# Fitting a two-helix binder to signal peptidase

A leucine in a helical stretch of signal peptidase offers a greasy foothold at one end of a largely polar site, rich in lysine, arginine and threonine. Here a 64-residue minibinder is modelled against that surface.

Target sequence: MKFNILGLVLGFSLFSGTTFAQDISGIWQQIDDKSGAPKAVIQIRKEVNNTYTGKIIKITPRPGYTPRAQCNKCPAPYTNQAILGMDILKGLIPVNNSNNYEKGQIIDPLAGKIYSAKVKMNTAGTRLTVKAYIGVSTLGRSQTWIRQN

Starting binder: QNPSSLSEELLENFLENMKEYLRQIMDLLKKGGGKINIKDIKEIIKEMIKDTEDFLKEFLKQQQ

Predicted complex (target, then binder):
Amino acid sequence: MKFNILGLVLGFSLFSGTTFAQDISGIWQQIDDKSGAPKAVIQIRKEVNNTYTGKIIKITPRPGYTPRAQCNKCPAPYTNQAILGMDILKGLIPVNNSNNYEKGQIIDPLAGKIYSAKVKMNTAGTRLTVKAYIGVSTLGRSQTWIRQN
Amino acid sequence: QNPSSLSEELLENFLENMKEYLRQIMDLLKKGGGKINIKDIKEIIKEMIKDTEDFLKEFLKQQQ
Repeated sequence: MKFNILGLVLGFSLFSGTTFAQDISGIWQQIDDKSGAPKAVIQIRKEVNNTYTGKIIKITPRPGYTPRAQCNKCPAPYTNQAILGMDILKGLIPVNNSNNYEKGQIIDPLAGKIYSAKVKMNTAGTRLTVKAYIGVSTLGRSQTWIRQN
Repeated sequence: QNPSSLSEELLENFLENMKEYLRQIMDLLKKGGGKINIKDIKEIIKEMIKDTEDFLKEFLKQQQ
């Protein structure tokens, strides 16, 4: 009677076969890059064309910050849209075999300014580095978004 | 466009991004509950190194 090492390996593989194939879809807490305070909660969804879109689903008031209801400084197509429920992050494209997402667009609904966007997720899938820039990305600013779910 | 002014803007943006990375490291150290998340800290440091390389490359372009 022979105990087969191959059978043991297959059994162990079934136990450890769960790999988190996480993408950036989910619920994220935006962190203010100057104060470190929470700002908005963003829901990121994967579109049918394999791009990613982020919607404001909650706005956190804080001392010295009164959230605006509408995007009244915003260019078309955002002009006077309600900020709650707005798709502020659009068109992110995953970079093959990486946690990088590029060629996106993000709007600051308070300033009414549109930026190019890049996103990187950490390996654990718990944190995003979101860079908003015009022209070269080395001139851009980075924000940290923290996964909530 | 004044190359010296663009170089100052590159440096200022770089410094602000490094401050954000350091804040994230400090948050991980404070919130670890006695367990240090070495893997995530290492990833942040690798991101900082990459950003530093990109900054130096762009900064040297401005000197030419």

The binder's first helix runs from that leucine, L139, past target R141 to T144. Its second helix presents acidic side chains to target R127 and K131. Each mutant is compared with the baseline, the best design so far. All structures and binding outcomes here come from computation, not experiment.

1. The first mutant combines L6→I, D51→G and F55→Y. Predicted verdict: an impaired binder. In the baseline, binder L6 rests on target L139, D51 forms a salt bridge with target K131, and F55 grazes target T138. The mutant has no reliable placement. Glycine may destabilize the second helix, but the effects of these changes cannot be separated.

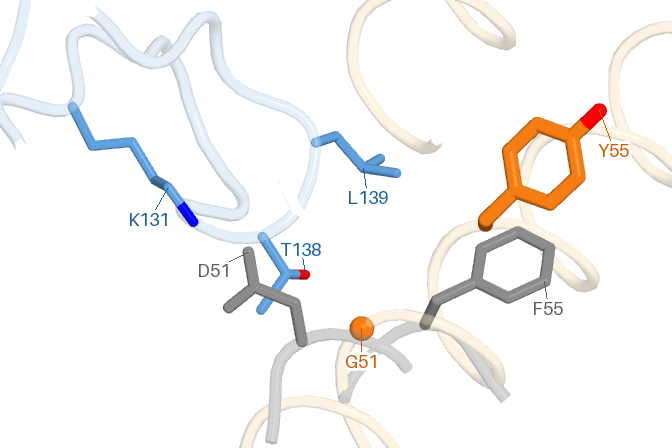
D51→G and F55→Y near target K131, T138 and L139, with old side chains gray, new ones orange and target residues blue. In every panel, a dashed line is a polar contact in that particular model; a bond that most other predictions lack is treated as absent in the text.

2. If we introduce I36→E, the prediction is tighter binding. Neither side chain at this second-helix position keeps in touch with the target, so contacts do not explain the gain. Extra negative charge may suit the basic site. This mutant becomes the baseline.

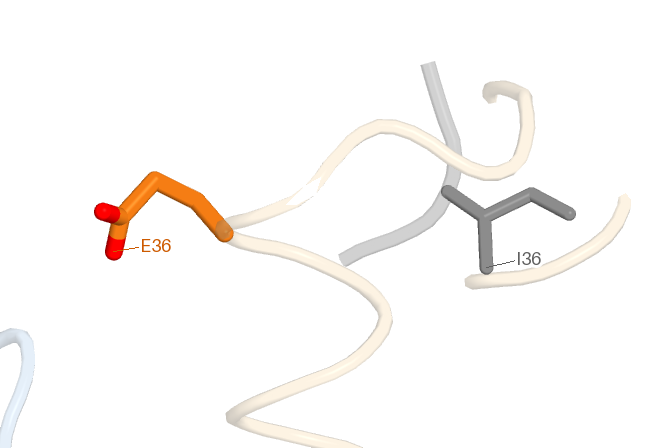
I36→E, with the old binder laid onto the new pose and no target residue close enough to draw.

3. With R23→F, the modelled complex seems far more loosely bound. Binder R23, on the first helix, hydrogen-bonds to the backbone of target D33 and K34 and lies against G36. A phenyl ring cannot donate those bonds to the loop, which may be why the mutant finds no convincing pose. Arginine stays.

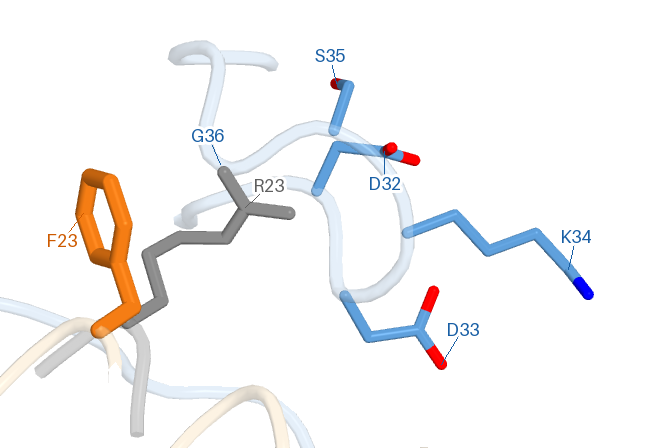
R23→F beside target residues D32 through G36.

4. Given Q24→L, the mutant is expected to roughly equal the baseline in binding. On the first helix, leucine keeps glutamine's contact with target T144 and also reaches R127. However, binder R23 loses its backbone hydrogen bonds and D51 its salt bridge to target K131. Gains and losses may cancel, and the change is dropped.

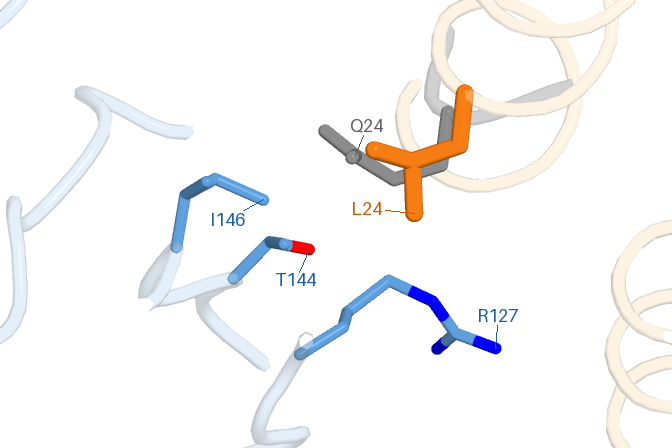
Q24→L with target R127, T144 and I146.

5. Next comes E58→I. Predicted verdict: a greatly impaired binder. E58, late in the second helix, only brushes target T138, yet the mutant cannot be placed with confidence. So slight a contact does not explain so large a loss. Glutamate remains.

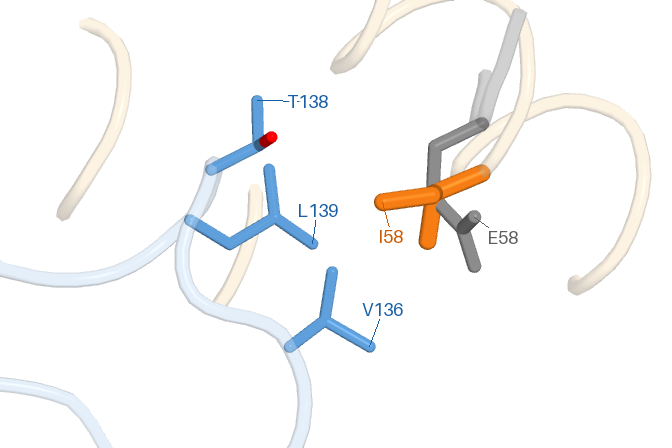
E58→I with target V136, T138 and L139.

6. If we introduce N13→D, we can expect much looser binding. N13, on the first helix, sits against target L139 and hydrogen-bonds to R141; the mutant has no dependable pose. An acid might look attractive beside arginine, but aspartate lacks asparagine's hydrogen-bond donor, which this spot may need. The baseline stands.

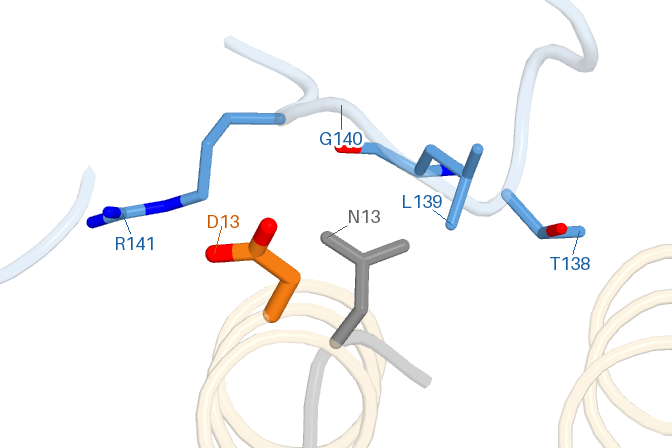
N13→D beside target T138, L139, G140 and R141.

7. With L10→S, the computed complex seems far more tightly bound. Serine still touches target L139, while farther along the first helix N13, N17 and E20 gain packing against target G140, S142 and T144, respectively. The smaller side chain may let the helix settle closer. Binder R23 loses its bond to target K34, and D51 its bridge to target K131, so neither appears essential. This is the new baseline.

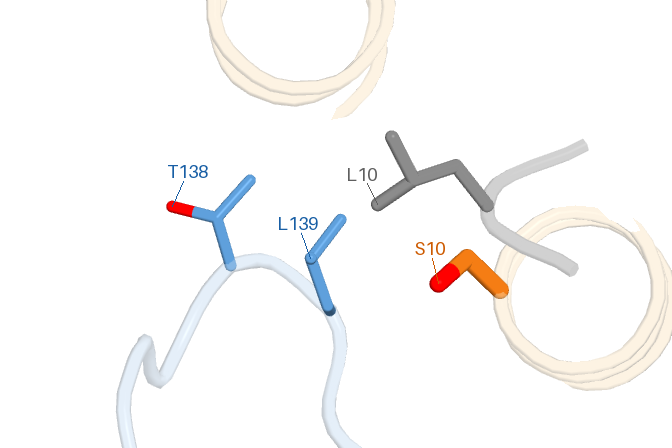
L10→S next to target T138 and L139.

8. Given E53→K, the mutant is expected to bind about as well as the baseline. Neither residue at this second-helix position makes lasting contact with the target, which probably explains why reversing the charge matters little here. E53 is retained.

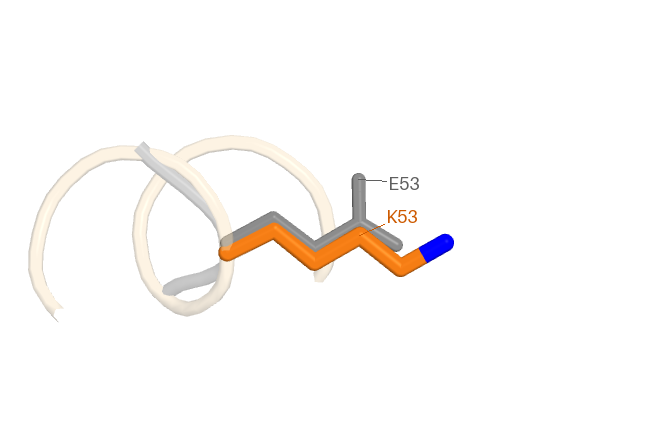
E53→K, with no target residue near enough to show.

9. This mutant carries E16→S, E20→M and K46→E. Predicted verdict: an improved binder. On the first helix, S16 hydrogen-bonds to target R141, which glutamate only leaned on. M20 gives up a hydrogen bond to target T144 but lies along the strand from S142 to T144, a plausible fit for a long, flexible side chain. Position 46, on the second helix, has no steady contact either way, and binder R23 regains its bond to target K34. All three changes enter the baseline, though none can be credited alone.

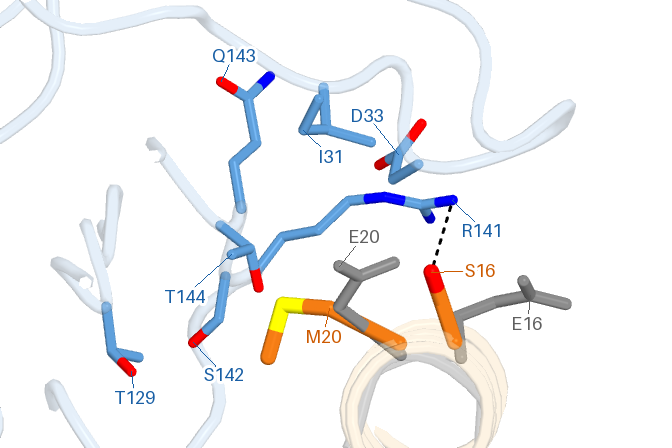
E20→M and E16→S with target residues including R141, S142, Q143 and T144.

10. If we introduce D40→E, predicted binding holds steady. From the second helix, either acid hydrogen-bonds to target N122 and forms a salt bridge with R127. There appears to be room for the extra length but no reward for it, so D40 stays.

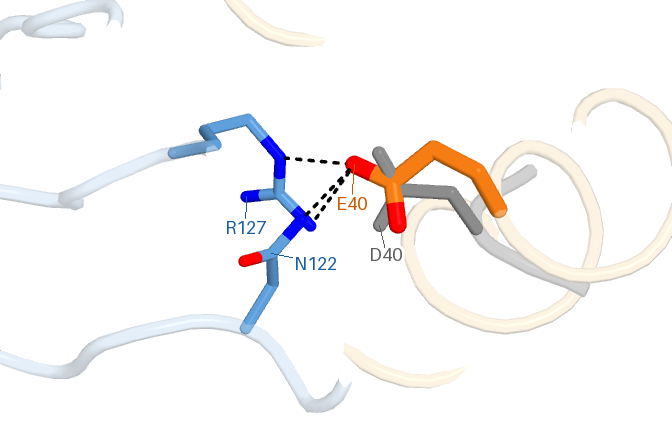
D40→E with target N122 and R127.

11. With K61→R, the modelled complex seems about as tightly bound as before. The swap preserves a positive charge near the end of the second helix, where neither side chain consistently reaches the target. It is not carried forward.

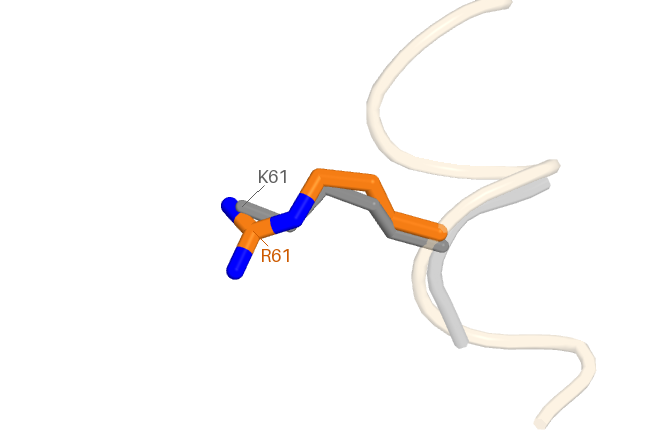
K61→R, with no target residue within drawing distance.

12. Given N17→V, M20→L and E43→F, the mutant is expected to bind far less well than the baseline. Binder N17's hydrogen bonds to the backbone of target G140 and S142 give way to valine resting on R141. L20 leaves the strand for target D33. On the second helix, F43 trades glutamate's hydrogen bonds with target T123 for packing against K120, M121, N122 and R127. New polar contacts form with target T144, K120 and K131, but binder S10, N13 and S16 lose contacts around target L139 and R141. The binder seems to shift, with no single change clearly responsible, and all are discarded.

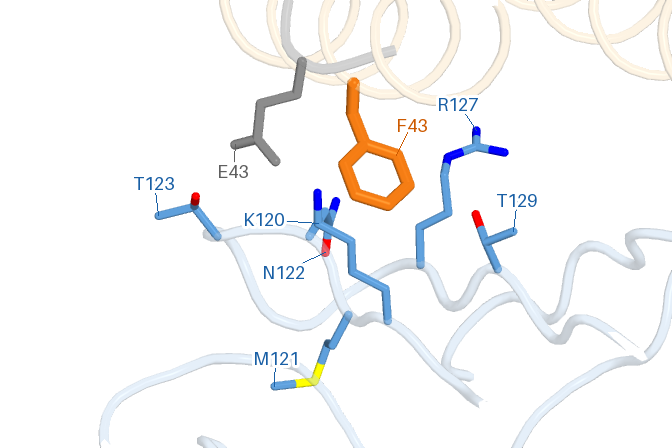
E43→F among target K120, M121, N122, T123 and R127.

13. Now consider D54→E. Predicted verdict: an equivalent binder. Both acids merely skim target T138 from the second helix, and the longer one finds no new partner. The baseline keeps D54.

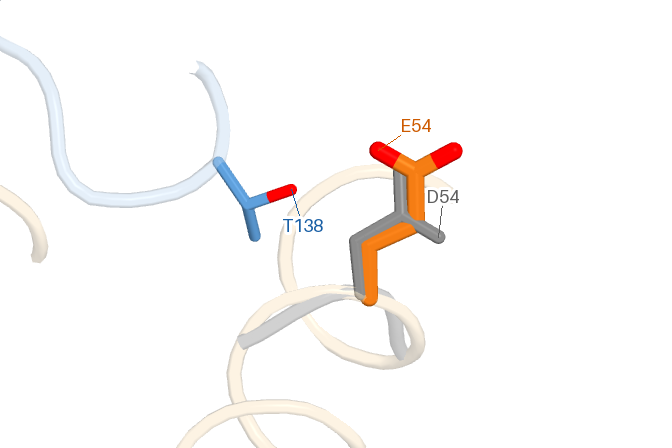
D54→E near target T138.

14. If we introduce M20→L, E43→Y and F55→I, the prediction is much looser binding. L20 still touches target S142 and Q143 but misses T144. Y43 bonds to the backbone of target M121 and rests on N122, abandoning T123, while position 55 moves from target L139 to T138. Binder E47 switches its salt bridge from target R127 to K120, E58 leaves target L139, and Q24 gains a hydrogen bond to target T144. As in mutant 12, leucine at 20 or an aromatic ring at 43 may disturb the fit, but neither is tested alone. None of these changes is kept.

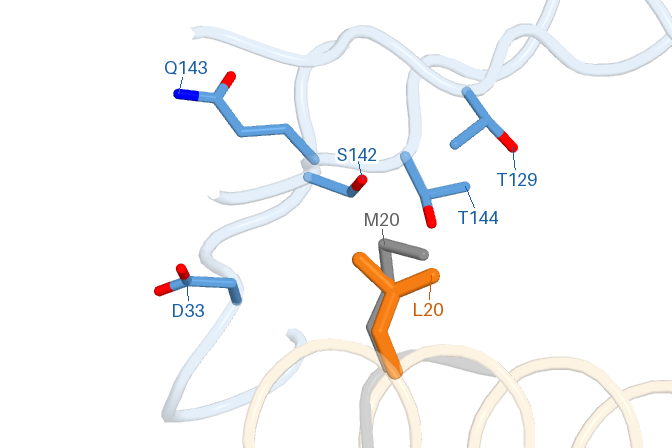
M20→L with target D33, T129, S142, Q143 and T144.

15. With S10→L, D40→Q and E58→W, the computed complex seems more loosely bound. Position 10 still meets target L139, but neutral Q40 loses the salt bridge to target R127 and the hydrogen bond to N122. W58 keeps glutamate's contact with target L139 while losing V136, and binder N13 loses its bond to target R141. Undoing mutant 7 probably contributes, and the missing charge may too. The baseline is unchanged.

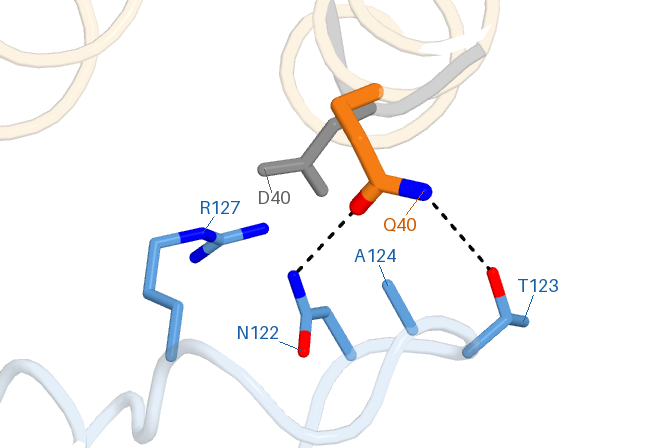
D40→Q beside target N122, T123, A124 and R127.

16. Given L6→E, the mutant is expected to roughly match the baseline in binding. L6, early in the first helix, touches target L139 in the starting design but no longer has a regular partner. Glutamate finds none either, and is not adopted.

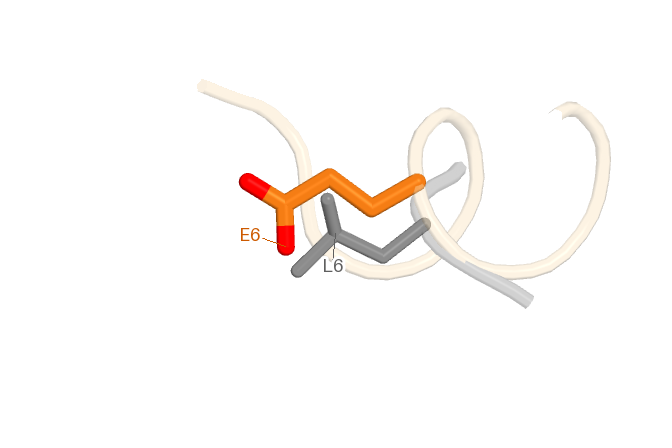
L6→E, with no target residue close enough to appear.

The best design overall is mutant 9, which carries L10→S, E16→S, E20→M, I36→E and K46→E. It is predicted to bind far better than the start, with a confidently modelled interface.

Final binder: QNPSSLSEESLENFLSNMKMYLRQIMDLLKKGGGKENIKDIKEIIEEMIKDTEDFLKEFLKQQQ

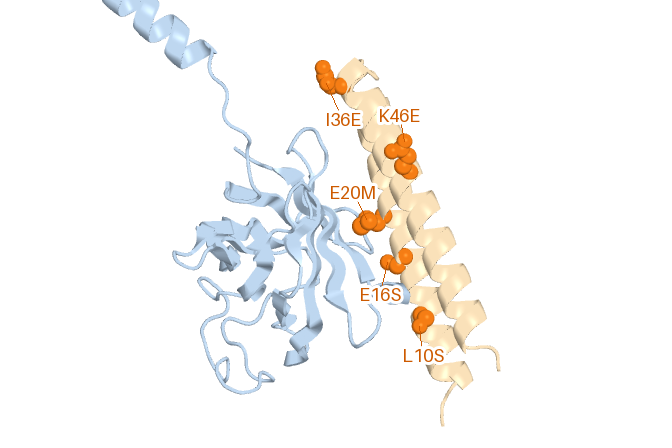
The final complex, with the target pale blue, the binder pale orange and side chains that differ from the start as orange spheres.

What does this target want? On the binder's first helix, the predictions favor a small residue at 10 beside target L139, asparagines at 13 and 17 to bond with the target backbone between L139 and S142, and arginine at 23 for the target loop around K34. Serine at 16 and flexible methionine at 20 suit the target strand from R141 to T144, although the evidence for positions 16, 17 and 20 comes only from combined changes.

On the second helix, the favored design has acids at 40 and 47 facing target R127, and glutamate at 43 bonding to target T123. Binder F55 and E58 cover target L139, and glutamate at 36 helps without a steady contact. The predictions argue against aspartate at 13, phenylalanine at 23, isoleucine at 58 and leucine at 10. Less certainly, they also discourage glycine at 51, leucine at 20, aromatic rings at 43 and removing the charge at 40.